# Mutating an antibody Fv against the Arf-GAP domain of yeast GCS1

The target was the Arf-GAP domain of GCS1, an ADP-ribosylation factor GTPase-activating protein from Saccharomyces cerevisiae.

Target sequence: RRRLLQLQKIGANKKCMDCGAPNPQWATPKFGAFICLECAGIHRGLGVHISFVRSITMDQFKPEELLRMEKGGNEPLTEWFKSHNIDLSLPQKVKYDNPVAEDYKEKLTCLCEDRVF

Starting design: VH: QVQLVESGGGVVRPGRSLRLSCAASGFTFSKYFMNWVRQAPGKGLEWVAYIFNSPDLIYYRDSVKGRFTISRDDSKNTLYLQMNSLRTEDTAVYYCARSLTPIGSPSVDNHAMDVWGLGTTVTVSS VL: DIVMTQSPLSLSVTPGEPASISCRSSQSLVDSDYDNYVDWYLQKPGHSPQLLIYLASNRASGVPDRFSGSGSGTEYTLKISRVEAEDVGVYYCMQTLRKPYTFGQGTKLEIK

This is the structural model for those sequences.
Amino acid sequence: RRRLLQLQKIGANKKCMDCGAPNPQWATPKFGAFICLECAGIHRGLGVHISFVRSITMDQFKPEELLRMEKGGNEPLTEWFKSHNIDLSLPQKVKYDNPVAEDYKEKLTCLCEDRVF
Amino acid sequence: QVQLVESGGGVVRPGRSLRLSCAASGFTFSKYFMNWVRQAPGKGLEWVAYIFNSPDLIYYRDSVKGRFTISRDDSKNTLYLQMNSLRTEDTAVYYCARSLTPIGSPSVDNHAMDVWGLGTTVTVSS
Amino acid sequence: DIVMTQSPLSLSVTPGEPASISCRSSQSLVDSDYDNYVDWYLQKPGHSPQLLIYLASNRASGVPDRFSGSGSGTEYTLKISRVEAEDVGVYYCMQTLRKPYTFGQGTKLEIK
Repeated sequence: RRRLLQLQKIGANKKCMDCGAPNPQWATPKFGAFICLECAGIHRGLGVHISFVRSITMDQFKPEELLRMEKGGNEPLTEWFKSHNIDLSLPQKVKYDNPVAEDYKEKLTCLCEDRVF
Repeated sequence: QVQLVESGGGVVRPGRSLRLSCAASGFTFSKYFMNWVRQAPGKGLEWVAYIFNSPDLIYYRDSVKGRFTISRDDSKNTLYLQMNSLRTEDTAVYYCARSLTPIGSPSVDNHAMDVWGLGTTVTVSS
Repeated sequence: DIVMTQSPLSLSVTPGEPASISCRSSQSLVDSDYDNYVDWYLQKPGHSPQLLIYLASNRASGVPDRFSGSGSGTEYTLKISRVEAEDVGVYYCMQTLRKPYTFGQGTKLEIK
């Protein structure tokens, strides 16, 4: 919890990954991203194999989930989507349910396990 | 207290339509994902569809996609299932069910169904 | 679609004795080492289903502690430590990892 509060203060993590709302209090650990309450509700509906969410203040993060937040962040995900021609304005159902998004989740897993992607 | 009541079932011929309703009470309806689940006579449970408050958050099983439309009216606390082009294999008791975790609630991000209605029977026969 | 296969399909138990029902999935239900996305339901005769266990091992509100769930990956088990007459019905497992959500075929529990 304390570690997540520190991470929230770093650069792009201060705003929701999806809508830009300030001070996001939710996370999607599969993508290592910080998101607001409204966008977390949308992620909760995508299917757990695509994304699931945790409340930064109310949930306990598993060590694996915390590590994904540490190795990830909103800026790396933004740069990944841009560099792979994913329009950040796409609806979450499209933006997060595609091969580029799947590749990022595997890339983040490799980073967490100290493996080459 | 927390309650779901289905209605609108009946006996119809193949190719016809029915509209099911599910009246919700005792909870903040707009914060929950809602589901339809069906059970053919003497058979197991089969998930049909769910919905939240956005067009992007509607999902159907493949066998009903294009024929069934799930919708909700949060001002009336009511879930709907419009069933068009009905087939004999759609014969079942249809249950309305609430997903366990409302939006904004901590802990568990899952769609286990903790509240179920009593069901309404749809019979499709020639 | 993920296929959920229950075993046994029928079970006859002497009151007071334990019962065990297994559920095997065609794919792992633990994605990236997060929670196990399996739920268990009981449908008593003439009633709608009721939730017993969610995320493999968490008892739903009001469910007696003689019900427990366990498992990981593709293998999941529901156990009843001491079967009572009120436990009669059909038990279903269900996965909620991937759409469409899918149920097992059901296990009918009867009292000897």

The starting Fv had no reliably predicted position on the target. All structures and effects reported here came from computational prediction, not measurement. Binder residues are marked HC (heavy chain) or LC (light chain), and numbering runs sequentially along each chain.

## Mutant 1

Model output for D to E at LC position 31 indicated improved binding to the target. In CDR-L1, LC E31 formed a salt bridge with target K30 and rested against target V48 and H49. Glutamate's extra methylene may have brought the charge within reach of the lysine, though the uncertain starting pose prevented a direct comparison. This mutant became the current lead.

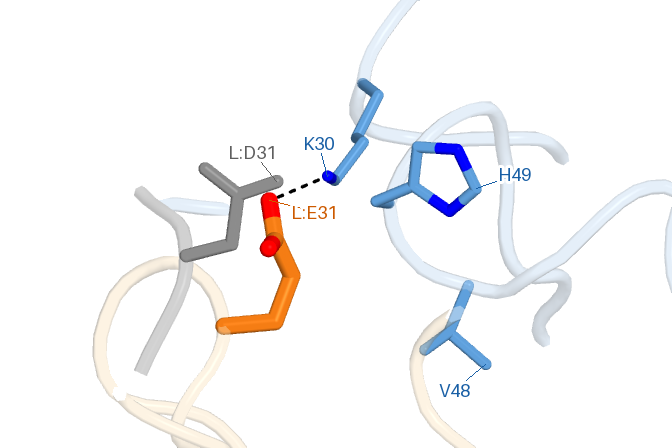
D to E at LC position 31, with the old side chain gray, the new one orange, and target K30, V48 and H49 blue. Only one of the repeated predictions is pictured each time, with dashes for its possible hydrogen bonds; a bond that most other predictions lack is treated as absent in the text.

## Mutant 2

Here T to S at HC position 101, H to N at HC 111, Y to G at LC 34 and R to K at LC 98 kept predicted binding steady. HC N111 lost the histidine's hydrogen bond to the target R44 backbone, and LC G34 gave up most of the packing against target K62. The other substitutions preserved their contacts. New hydrogen bonds from HC S105 and S107 to target R44, V53 and R54 may have compensated. The mutations were not kept.

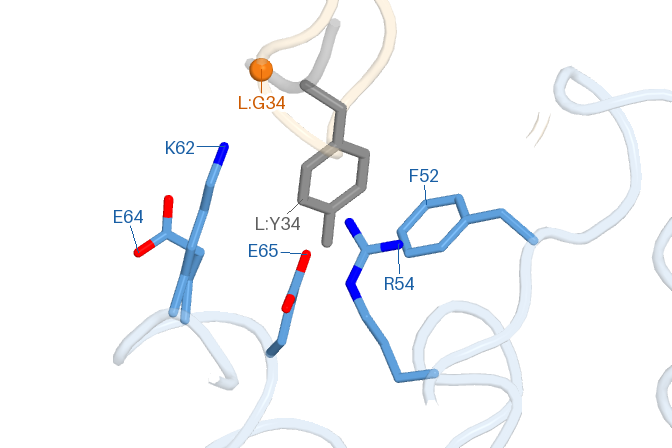
Y to G at LC position 34, with target K62, E64 and E65.

## Mutant 3

Our model estimated that S to A at HC position 105 did not appreciably change binding. This CDR-H3 residue hydrogen-bonded to target R44 through its backbone in both versions, suggesting that the hydroxyl was dispensable. Serine stayed.

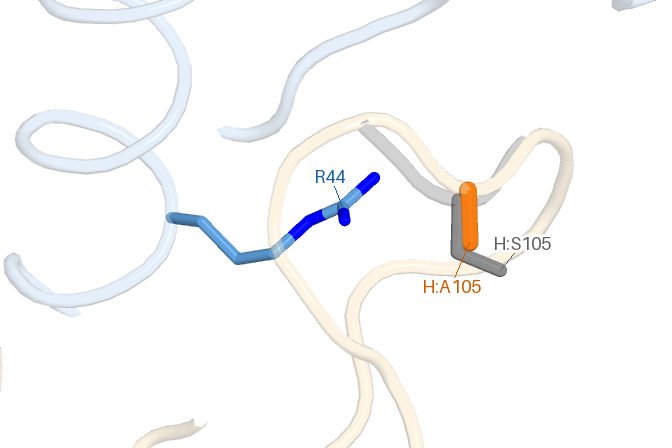
S to A at HC position 105, with target R44.

## Mutant 4

Once S to G at HC position 107 and D to N at HC 109 were in the sequence, predicted affinity was higher. HC G107 retained the backbone hydrogen bond to target D59. HC N109 replaced a salt bridge to target R44 with a hydrogen bond, while still lying against target F52 and bonding to the target V53 backbone.

A neutral amide may be cheaper to bury than a carboxylate, or glycine may have eased the loop's shape, but neither mutation was tested alone. Both entered the current lead.

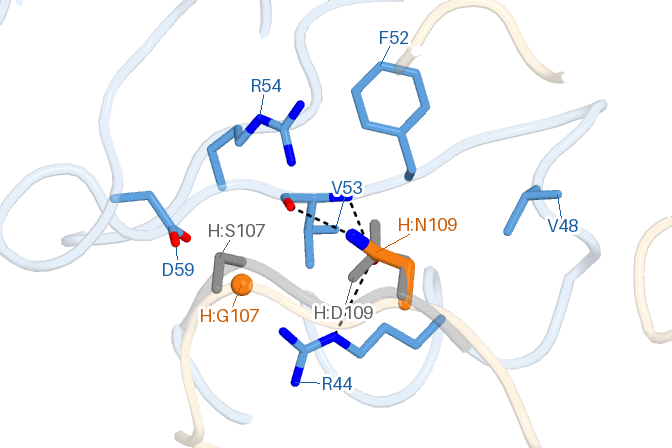
D to N at HC position 109 and S to G at HC 107, with target R44, F52, V53 and D59.

## Mutant 5

Modeled in this case were I to T at HC position 58, I to L at HC 103, H to Q at HC 111 and T to D at LC 96, and together they appeared to enhance binding. HC T58 kept its backbone bond to target K93, and HC Q111 still bonded to the target R44 backbone. HC L103 leaned on target L37 alone, where isoleucine had also reached E38 and G41. LC position 96 made no lasting contact either way. These contacts did not explain the gain. All four mutations were carried forward.

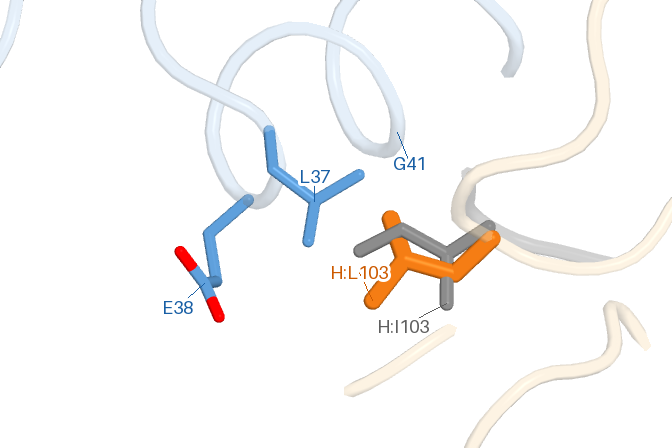
I to L at HC position 103, with target L37, E38 and G41.

## Mutant 6

Model output for D to E at HC position 56 showed essentially unaltered binding. The aspartate had grazed target K93, and the glutamate only brushed target P91 and K93. No salt bridge formed, which suggested a peripheral role for this CDR-H2 side chain. The current lead stood.

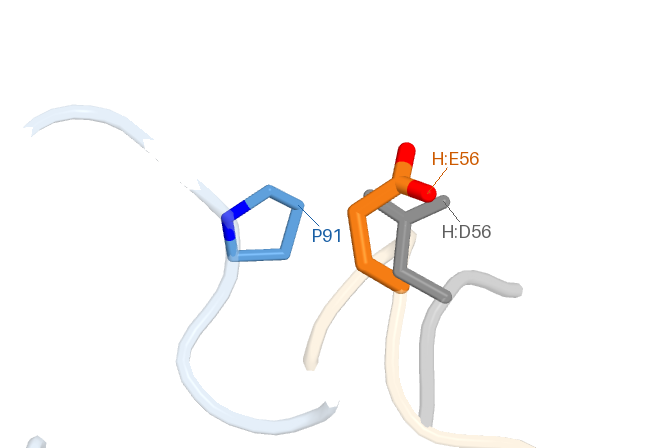
D to E at HC position 56, with target P91.

## Mutant 7

Here G to N at HC position 107 left computed binding about level. The backbone hydrogen bond to target D59 gave way to glancing contact with target R44 and D59, while LC E31 gained packing against target K30. Neither glycine nor its bond seemed essential, but the mutation was not adopted.

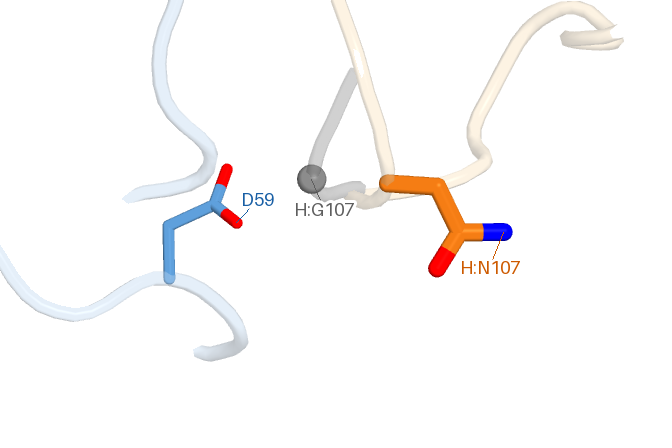
G to N at HC position 107, with target D59.

## Mutant 8

Our model estimated that L to I at HC position 103, V to L at HC 108, Y to G at LC 34 and R to K at LC 98 made little difference to binding. HC I103 spread across target L37, E38 and G41, while HC L108 and LC K98 maintained the earlier contacts. Removing the LC Y34 ring cost packing against target K62 and E64 and a hydrogen bond to the latter. New backbone bonds from LC S32 to target K62 and from LC D33 to target R54 possibly offset this. The set was dropped.

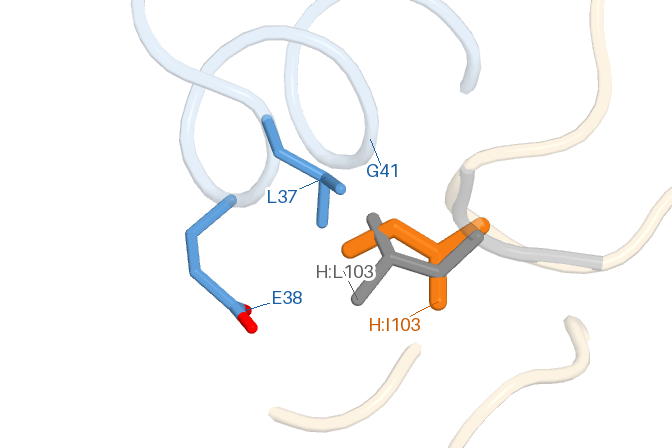
L to I at HC position 103, with target L37, E38 and G41.

## Mutant 9

Once S to N at HC position 105 and N to L at HC 109 were in place, expected affinity was far lower. HC N105 kept the backbone bond to target R44. HC L109 nestled against target R44, F52 and V53, but the asparagine's hydrogen bonds were gone, and HC V108 and Q111 also lost their bonds to target R44.

Leucine's side chain cannot hydrogen-bond, making it the likelier cause in this polar network, although it was not tested separately. The current lead was retained.

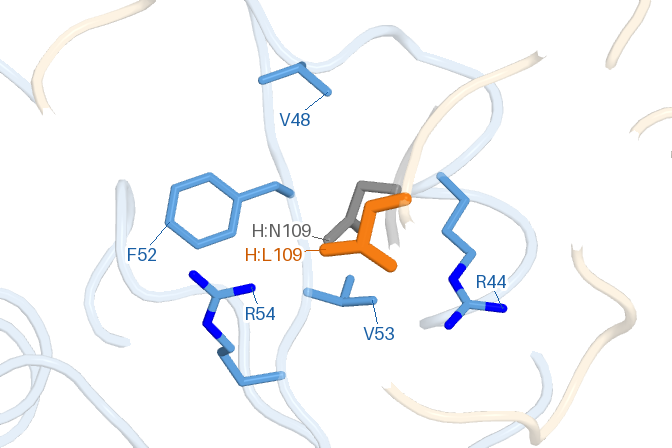
N to L at HC position 109, with target R44, F52 and V53.

## Mutant 10

This model combined L to I at HC position 103 with R to K at LC 98, and the pair appeared to impair binding. HC I103 again added contact with target E38 and G41, and LC K98 stayed against target H49. Elsewhere, HC F33, Y50 and F52 lost their packing against target R44, G45 and I42, respectively, which may account for the decline. Both mutations had been tolerated within mutant 8, so their effect seemed to depend on context. Neither was kept.

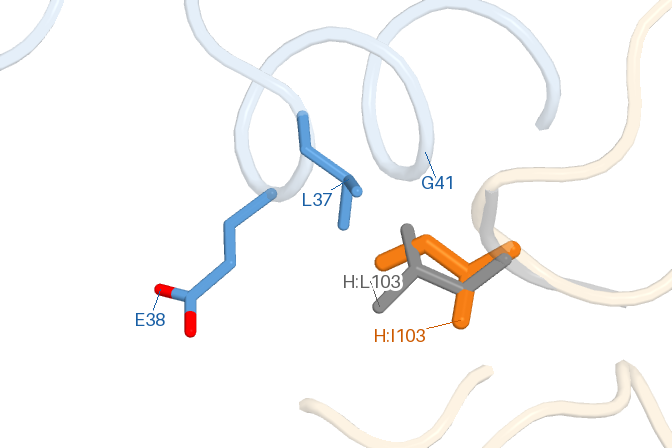
L to I at HC position 103, with target L37, E38 and G41.

## Mutant 11

Model output for S to W at HC position 105 pointed to much the same binding. As with alanine, the backbone bond to target R44 persisted, and the large ring found no packing partner on the target. The side chain probably faced away from the interface. Serine remained.

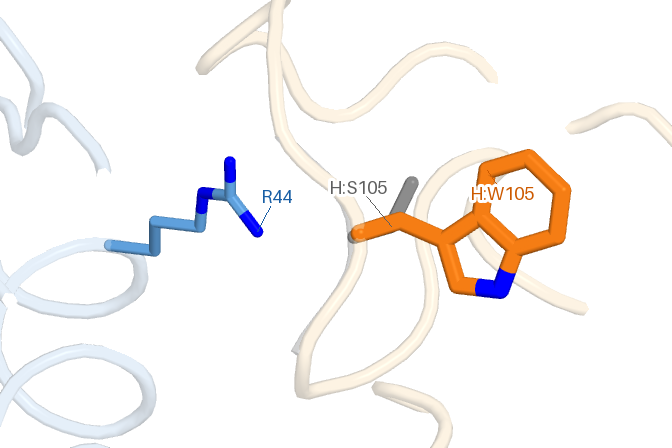
S to W at HC position 105, with target R44.

## Mutant 12

Here F to Q at HC position 52 lowered predicted binding. The phenyl ring had covered G41 and I42 on a target helix. Glutamine instead touched target G45 and bonded to its backbone, while HC Q111 lost its bond to target R44. A helical glycine leaves a flat patch well suited to a ring, and the new polar contact apparently could not replace that fit. Phenylalanine stayed.

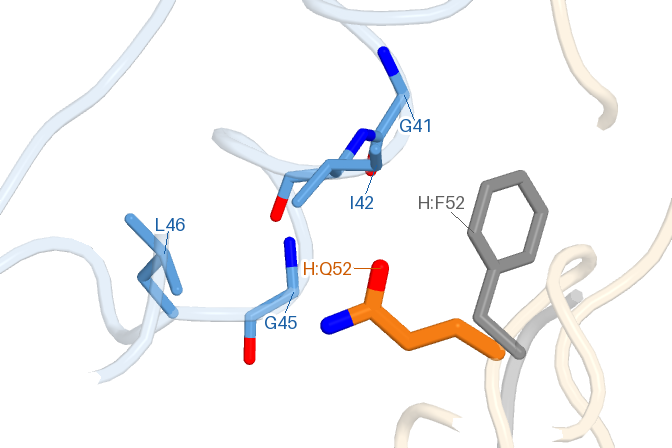
F to Q at HC position 52, with target G41, I42 and G45.

## Mutant 13

Our model estimated that Y to Q at HC position 50 slightly boosted binding. Tyrosine had sat against target G45 and bonded to its backbone, whereas glutamine made no persistent contact. HC Y59 took up a bond to that backbone, and LC L97 gained a main-chain bond with target V48, although LC K99 lost its bond to target L46. Removing the ring may have let neighboring residues settle. This mutant became the current lead.

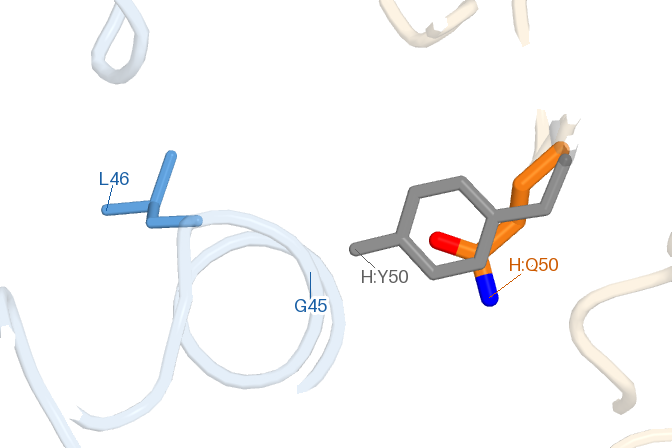
Y to Q at HC position 50, with target G45 and L46.

## Mutant 14

Once Q to Y at HC position 50 and S to E at HC 105 were introduced, modeled affinity was roughly unchanged. Tyrosine recovered its contacts with target G45, while the newly gained HC Y59 and LC L97 bonds disappeared, as did the HC N109 bond to target R44. HC E105 kept the usual backbone bond. The result was consistent with only a weak preference at HC position 50, and the current lead stood.

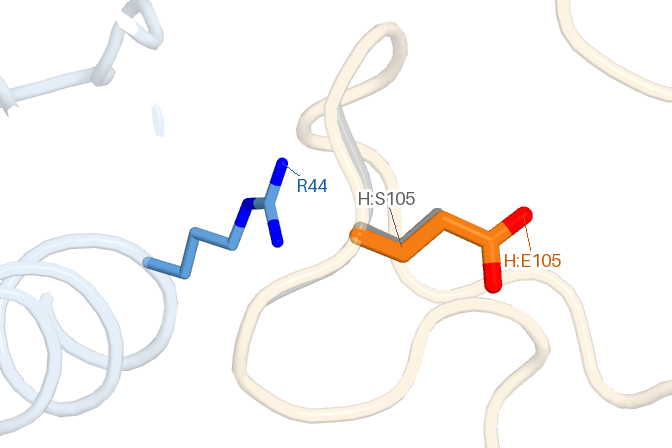
S to E at HC position 105, with target R44.

## The final design

Mutant 13 was the best overall, with far better predicted binding than the start and a confidently modeled interface. It carried HC Q50, T58, L103, G107, N109 and Q111, plus LC E31 and D96.

Final sequence: VH: QVQLVESGGGVVRPGRSLRLSCAASGFTFSKYFMNWVRQAPGKGLEWVAQIFNSPDLTYYRDSVKGRFTISRDDSKNTLYLQMNSLRTEDTAVYYCARSLTPLGSPGVNNQAMDVWGLGTTVTVSS VL: DIVMTQSPLSLSVTPGEPASISCRSSQSLVESDYDNYVDWYLQKPGHSPQLLIYLASNRASGVPDRFSGSGSGTEYTLKISRVEAEDVGVYYCMQDLRKPYTFGQGTKLEIK

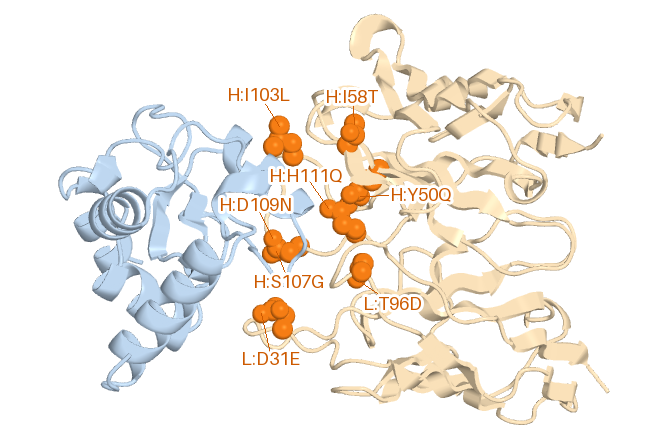
The final complex, with the target pale blue, the binder pale orange and the mutated side chains as orange spheres.

## What this target wants from a binder

The predictions favored surrounding target R44 with hydrogen bonds from CDR-H3, supplied by the backbones of HC S105 and V108 and by the amide residues HC N109 and Q111. Side-chain identity mattered little at HC 105, where alanine and tryptophan were both tolerated. Along the same target helix, HC F52 provided an aromatic cover for target G41 and I42, and HC L103 met target L37. Glutamine had only a slight edge over tyrosine at HC 50.

On the light chain, the clearest preference was for glutamate at LC 31, pairing with target K30. LC L97 and R98 held the neighboring target loop at V48 and H49.

The predictions argued against replacing the HC F52 ring with a polar side chain such as glutamine. Paired mutations also cautioned against leucine at HC 109, and against combining HC I103 with LC K98 without other changes. Overall, they favored an acid that reaches target K30, a ring against the helix, and hydrogen-bonding partners around target R44.